Substitutions in a helical minibinder against ferredoxin

The surface of ferredoxin covered by the binder consisted of a cysteine-bearing loop, a short helix with both acidic and nonpolar side chains, and the loop following that helix. The binder, a 94-residue miniprotein, lay across it mainly with its third and fourth helices and the start of its fifth. All structures and binding outcomes here came from prediction, and none was measured in an assay.

Target sequence: MPKVTFLIDNKTAEAQDGELLREVCQKNDFTLPFGCENGLCGTCLVAIKSGAEHLSPKTDQEKETLDVLMAYEDQRLACQCRVRGGDVTFDLE

Starting binder sequence: SDEKELRAFLKALKKIFESGAVTEEEAKKELSPEEAKVVLYIIEKLREAYEKGNYERLLKVYKAIRKLAIEEGSRIFQYVYNLIKKYMGEDNNQ

Predicted starting complex, target first:
């Protein structure tokens, strides 16, 4: 089962394969806000520290929003991510 | 033209940075605390790009802000776009 670690909370949770990262965060009370959940707001911007290959590909909407946020290559919108096939560790920055 | 849009955007950005009016407190009058923090984040990223002279990047970002505000209805980008338009509209044309 994928393990998801959020460094700000120093917390690791188990995820079902293919589970939305937002649901993993909310079920386990991770301290990450989710404003719009459609990739339009940027409130859930995170930096993937390891396991980026275990996240679903960036959506077209996510890419556009990330561009405006001038996000670094390792940053994603957590509301647009599903976890599959391995562990993920992320932080706010 | 792209050059004309970029010039207008850069002028608006300069006014925004000089005004000191963009604060988390002001943004929270219309946005949630989390949304307001994203607005401040965007403004700081725009300042950084402006100071580095990344003008090609800035034009691309402006077009994306406009699209997200107008076509996608994002509240955060509506706030940012309205701020930009406000300072574009403060130019005195004769």
């Amino acid at each position: 089962m994928p393990k998801v670690t959020f460094l700000i909370d120093n917390k690791t949770a188990e995820a079902q394969d293919g589970e939305l990262l937002r649901e993993v965060c909310q079920k386990n009370d991770f301290t990450l806000p989710f404003g719009c959940e459609n990739g339009l707001c940027g409130t859930c911007l995170v930096a993937i520290k390891s396991g980026a290959e275990h996240l679903s590909p960036k959506t077209d909407q996510e890419k556009e929003t990330l561009d405006v946020l001038m996000a670094y290559e390792d940053q994603r919108l957590a509301c647009q991510c599903r976890v599959r096939g391995g562990d993920v560790t992320f932080d706010l920055e | 033209s792209d050059e004309k849009e970029l010039r207008a955007f850069l002028k608006a950005l300069k006014k925004i940075f000089e005004s000191g009016a963009v604060t988390e407190e002001e943004a929270k009058k219309e946005l949630s605390p989390e949304e307001a923090k994203v607005v401040l984040y965007i403004i700081e990223k725009l300042r950084e790009a402006y100071e580095k002279g990344n003008y090609e990047r800035l034009l691309k970002v402006y077009k994306a802000i406009r699209k997200l505000a107008i076509e996608e209805g994002s509240r955060i980008f509506q706030y940012v776009y309205n701020l930009i338009k406000k300072y574009m509209g403060e130019d005195n044309n004769q």

Each candidate was made from the best design so far, called the reference, and compared with it. Substitutions always refer to the binder, and residues of ferredoxin are marked as the target's.

The first candidate combined K45L, L68Q and E72T. In helix 3, K45 had rested on target M70 and hydrogen bonded to target Y72. In helix 4, L68 had touched target E64 and V68, and E72 target L40. Of the two designs, the reference was predicted to be the far better binder. The candidate could not be placed reliably. Leucine cannot make the lysine's hydrogen bond and glutamine is a polar partner for valine, so either change may have hurt.

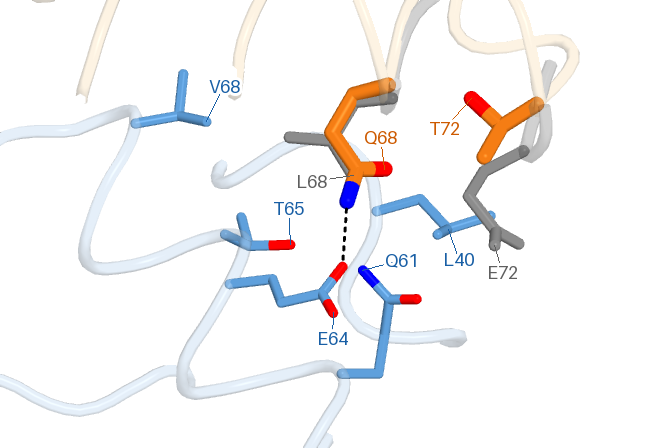
L68Q and E72T near target L40, E64 and V68, with old side chains gray, new ones orange and target residues blue. Here and below, any dashes link polar atoms that lie close in one sampled model; a bond that most other predictions lack is treated as absent in the text.

Next came I42D, K45N and K67N. I42 in helix 3 had lain against target L69, K45 against target M70 and Y72, and K67 in helix 4 had formed a salt bridge with target E64. It seemed from the prediction that these left affinity far lower. No dependable complex emerged. A charge beside leucine and the shortening of both lysines were all plausible costs.

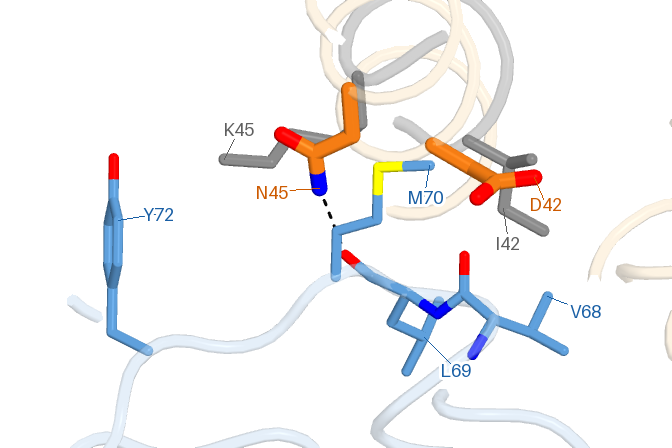
K45N and I42D beside target V68, L69, M70 and Y72.

E72I was paired with F77V. E72 had touched target L40, and F77 in helix 5 had covered target L40, T65 and V68. According to the prediction, this candidate bound about as well as the reference, which stayed. I72 still met target L40, while V77 had no lasting contact. Binder I42 picked up target V68 and binder L68 target T65, which perhaps compensated, although other contacts with target L45 and V68 lapsed.

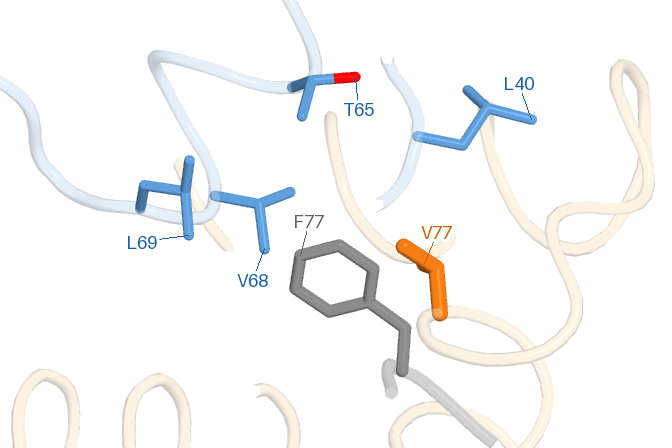
F77V facing target L40, T65, V68 and L69.

Another candidate carried K45W and A64F. K45 had engaged target M70 and Y72, while A64 in helix 4 had only grazed target E64 and V68. Set against the reference, it was a much weaker binder in the model. Its position on the target was uncertain, possibly because the large rings crowded the interface.

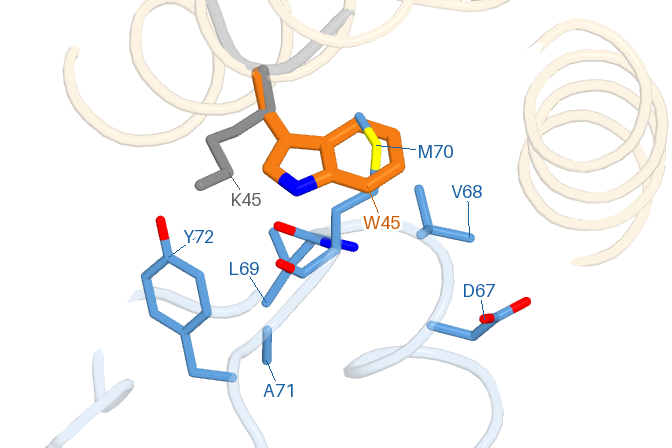
K45W near target M70 and Y72, with the candidate laid onto the reference pose.

K67N and L68H altered neighbours in helix 4, the lysine that paired with target E64 and the leucine that touched target E64 and V68. Of candidate and reference, the better predicted binder was the reference. No trustworthy pose was found. Asparagine cannot form the salt bridge, and histidine probably suited the target's valine less well than leucine did.

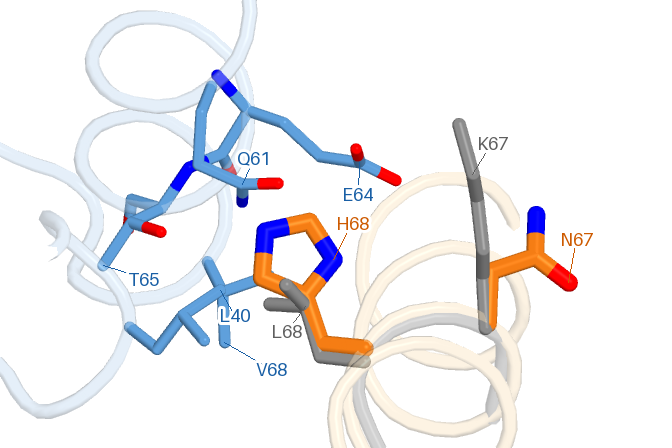
L68H and K67N near target E64 and V68, with the candidate laid onto the reference pose.

L46E and V61E replaced a helix 3 leucine that brushed target M70 and a helix 4 valine that sat against target V68 and M70. The pair appeared to lower computed affinity, and the binding mode was unresolved. Carboxylates are costly to bury against methionine and valine, and nearby target D67 may have repelled them.

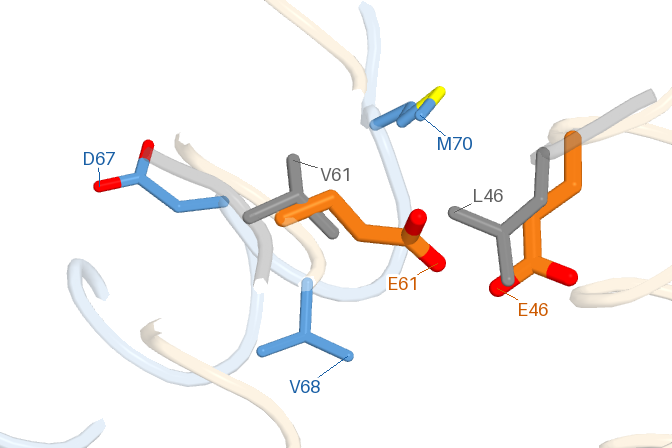
V61E and L46E around target D67, V68 and M70.

R57N came with F77W. R57 in helix 4 had leaned on target M70, and F77 on target L40, T65 and V68. By the prediction, the candidate bound worse than the reference. It had no reliable placement, so I could not tell whether the shorter side chain at 57 or the larger ring at 77 mattered more.

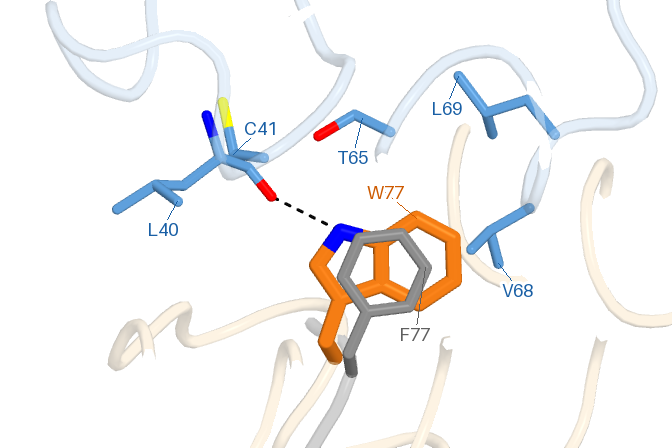
F77W among target L40, C41, T65, V68 and L69.

V38T, I65V and E72R followed. V38 in helix 3 had covered target G42 and T43, I65 in helix 4 had met target V68, and E72 target L40. Beside the reference, this was a far weaker predicted binder, with no well-defined complex. Threonine brought a hydroxyl to a close nonpolar contact and valine shortened the reach at 65, but neither could be separated from the charge reversal at 72.

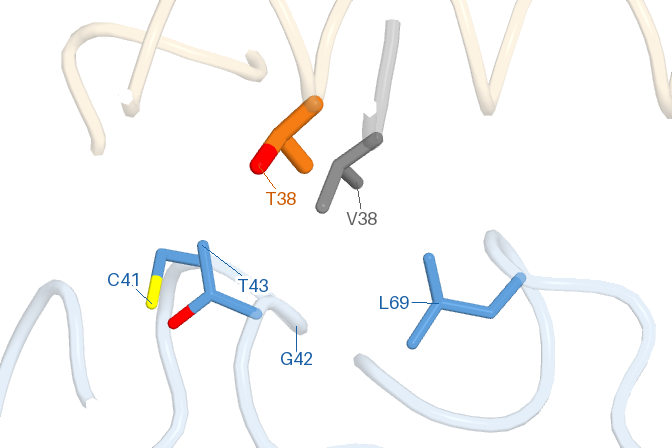
V38T beside target C41, G42, T43 and L69.

Y41I and I65M changed the helix 3 tyrosine lying on target L45 and L69 and the isoleucine touching target V68. Neither design was clearly the better predicted binder, and the reference was kept. I41 made no consistent contact, M65 still reached target V68, and binder K45 gained a hydrogen bond to the backbone of target M70. The tyrosine's contacts were apparently dispensable in this combination.

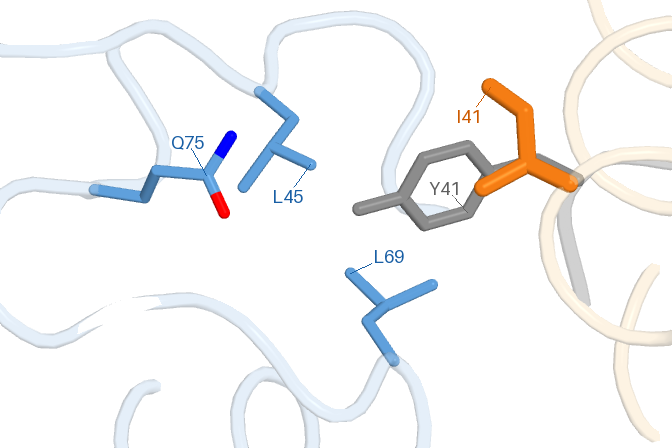
Y41I opposite target L45, L69 and Q75.

E35I was tried with V61I. E35 in helix 3 had only skimmed target T43, and V61 had touched target V68 and M70. The modelled affinity came out lower. No convincing pose remained to explain it, though there may have been little room for a larger side chain at 61.

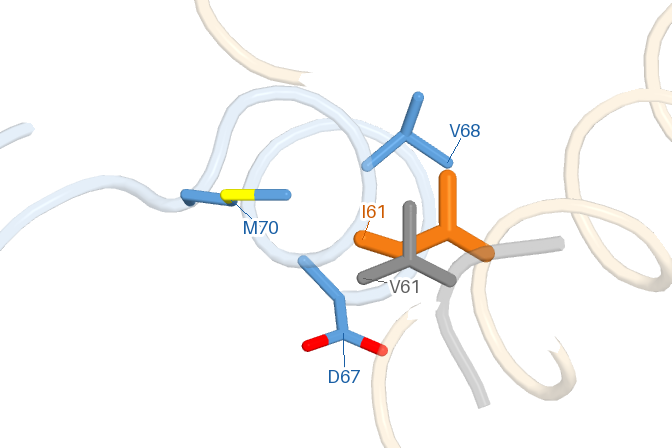
V61I near target D67, V68 and M70.

R57L and S74N replaced the arginine on target M70 and a serine in the loop after helix 4, which touched target L40 and hydrogen bonded to its backbone. According to the prediction, the candidate bound less well than the reference. Its docking was uncertain. Asparagine may have fitted poorly where the small serine approached the backbone, or leucine may have lacked arginine's reach.

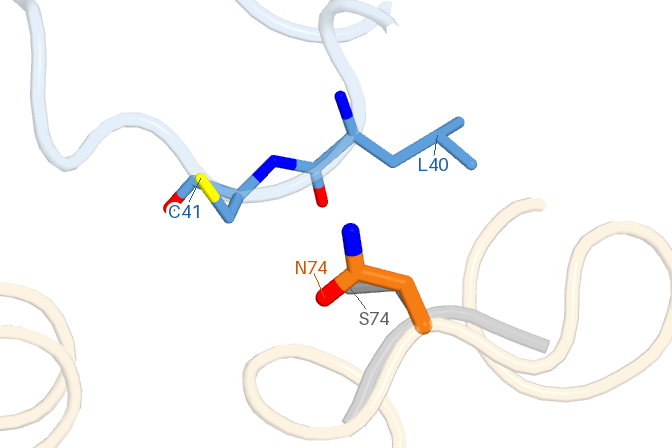
S74N beside target L40 and C41, with the candidate laid onto the reference pose.

Y41R was combined with A64S. Y41 had lain on target L45 and L69, and A64 had been in faint contact with target E64 and V68. Set against the reference, the candidate was a stronger predicted binder, and it became the new reference. R41 kept the contact with target L45 and hydrogen bonded to target Q75 and the backbone of target L69. S64 hydrogen bonded to target E64, and binder E34 reached target T43. Both new side chains supplied donors to acceptors on the target, a likely source of the gain, though their shares were unknown.

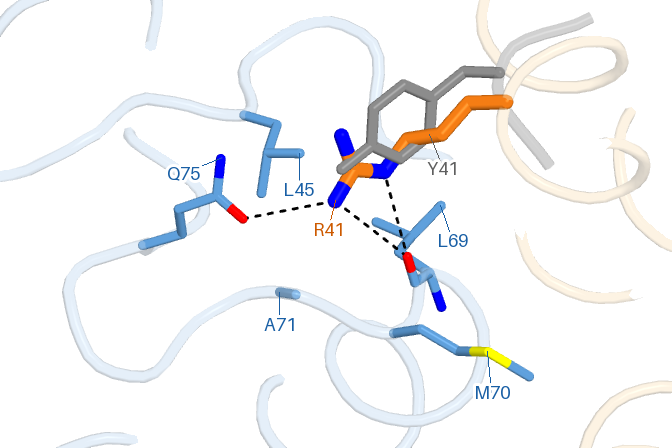
Y41R with target L45, L69 and Q75.

On that background came E34D, I65L and E72K. E34 in helix 3 had touched target P33 and T43, I65 target V68, and E72 target L40. Of the two designs, the candidate was the better predicted binder, and all three substitutions were carried forward. Each new residue kept its predecessor's partners. Among other shifts, binder L46 settled onto target M70, binder A49 left it, and S64 lost its hydrogen bond. The contacts did not explain the gain. Lysine might suit an acidic target, but arginine at 72 had been part of a much poorer candidate, so charge alone was a doubtful explanation.

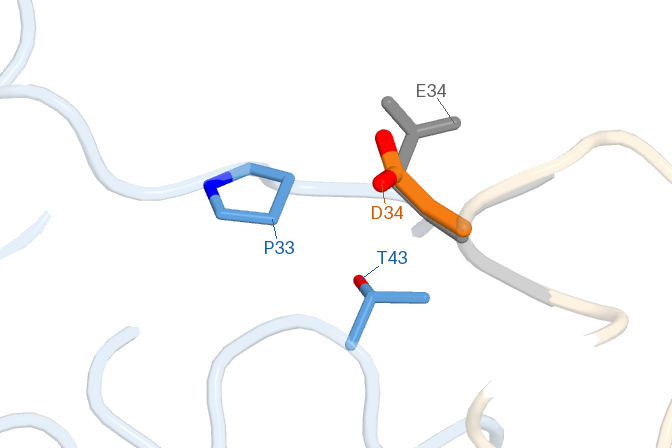
E34D next to target P33 and T43.

E44R and F77M changed a helix 3 glutamate with no regular target contact and the phenylalanine spanning target L40, T65 and V68. It seemed that these left predicted affinity higher, and the candidate became the reference. R44 also stayed clear of the target, and M77 touched only target V68. Binder I42 gained target V68, and S64 recovered its hydrogen bond to target E64. Flexible methionine may have let the helices settle, or the added positive charge may have helped at a distance.

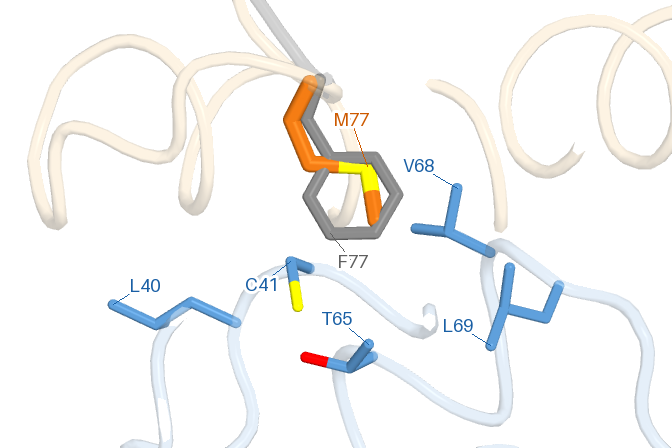
F77M facing target L40, T65, V68 and L69.

L46M and V61A altered residues that both rested on target M70. The prediction had this candidate binding about the same as the reference, which was retained. Both new side chains only brushed the target. Binder A49 met target M70 and R57 hydrogen bonded to the backbone of target M70 and A71, while S64 lost its hydrogen bond and binder L68 left target V68. Gains and losses probably cancelled.

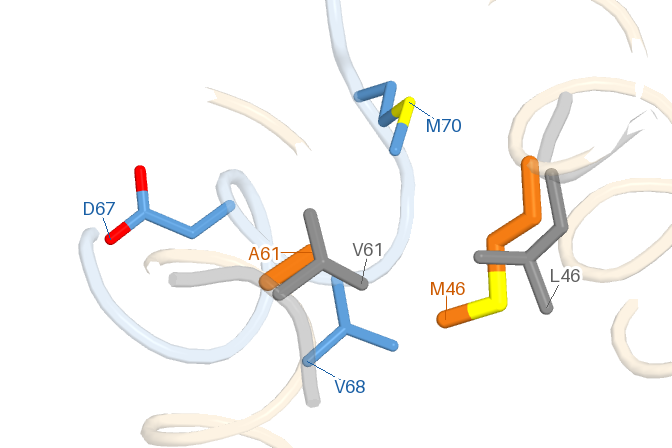
V61A and L46M around target D67, V68 and M70.

D34Q and R57W replaced the aspartate at target P33 and the arginine at target M70. Against the reference, the candidate was a weaker binder in the model. Q34 still touched target P33, and W57 lay on target D67 and M70, but binder I42 lost target V68 and binder L68 lost target E64. The ring may have shifted the binder, and it offered no positive charge near the aspartate.

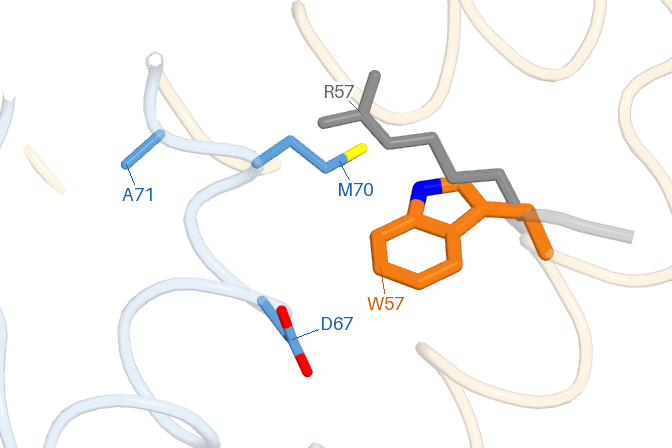
R57W beside target D67, M70 and A71.

L46M was then joined with I76V and M77F. L46 had touched target M70, I76 in helix 5 target C41, and M77 target V68. Neither candidate nor reference was the clearly better predicted binder, so the reference stood. M46 and V76 kept their partners, and F77 spread over target L40, T65, V68 and L69, while binder I42 lost target V68. The broader contact brought no net gain, hinting that phenylalanine and methionine were both acceptable at 77.

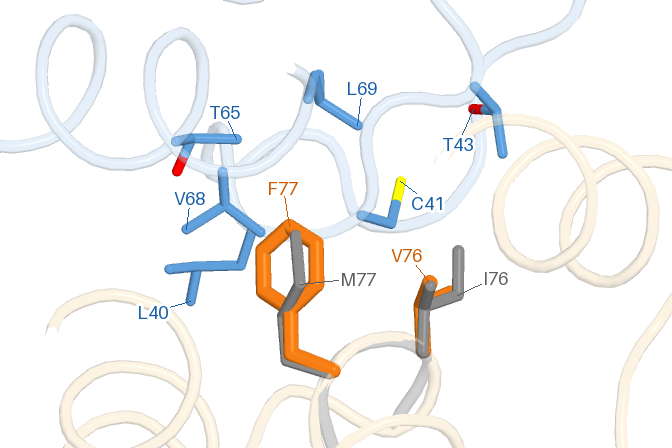
M77F and I76V near target L40, C41, T65, V68 and L69.

S64W and M77V changed the serine bonded to target E64 and the methionine on target V68. They appeared to leave computed affinity far lower, with no credible pose. Valine at 77 had been tolerated in an earlier combination, whereas phenylalanine at 64 had also accompanied a large loss, so crowding at 64 was the likelier cause.

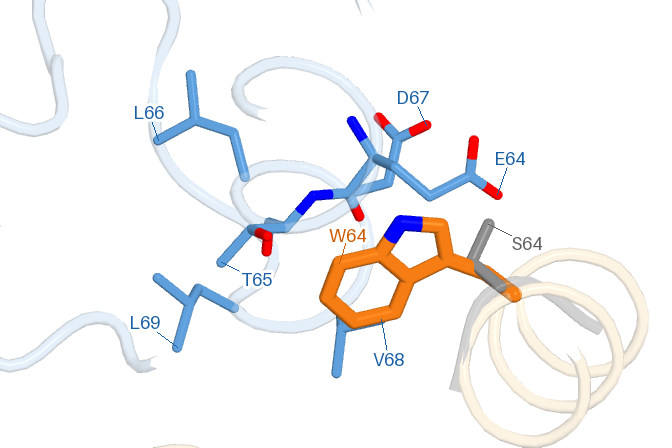
S64W against the target helix around E64 and V68, with the candidate laid onto the reference pose.

K45W and L68Q replaced the lysine at target M70 and Y72 and the leucine on target E64, T65 and V68. According to the prediction, the candidate bound far worse than the reference. It could not be positioned with confidence. Both substitutions had appeared in earlier large losses, which suggested that one or both original residues were important.

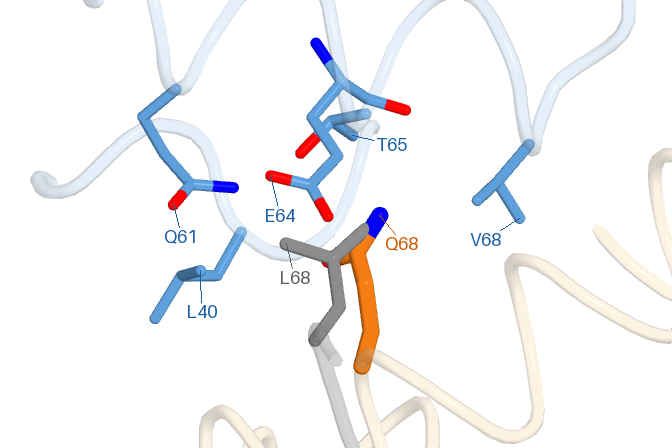
L68Q near target L40, E64, T65 and V68.

The best design overall carried E34D, Y41R, E44R, A64S, I65L, E72K and F77M. It was predicted to bind far better than the starting design, with a confidently modelled interface.

Final binder sequence: SDEKELRAFLKALKKIFESGAVTEEEAKKELSPDEAKVVLRIIRKLREAYEKGNYERLLKVYKSLRKLAIEKGSRIMQYVYNLIKKYMGEDNNQ

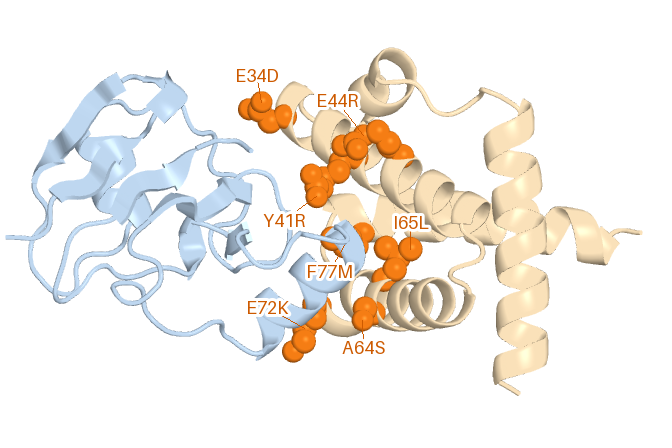
The whole final complex, with the target pale blue, the binder pale orange and side chains that differ from the start as orange spheres.

The predictions favored nonpolar cover for the target's V68, L69 and M70, supplied by binder I42, L46, V61, L65, L68 and M77. Around that patch they favored hydrogen bond donors and positive charges: R41 for target Q75 and the L69 backbone, K45 for target Y72, a small S64 and K67 for target E64, and K60 for target D67, with the long R57 lying on target M70. Binder V38, K72, S74 and I76 covered the target loop from L40 to T43, with the serine bonded to its backbone. Positions 65, 72 and 77 accepted several side chains.

The changes to avoid, on these predictions, were large rings at 64, acids at 42, 46 or 61, polar replacements for L68, and any of the tested replacements for K45, R57 or K67. Because substitutions always came in groups, each of these preferences remained an inference.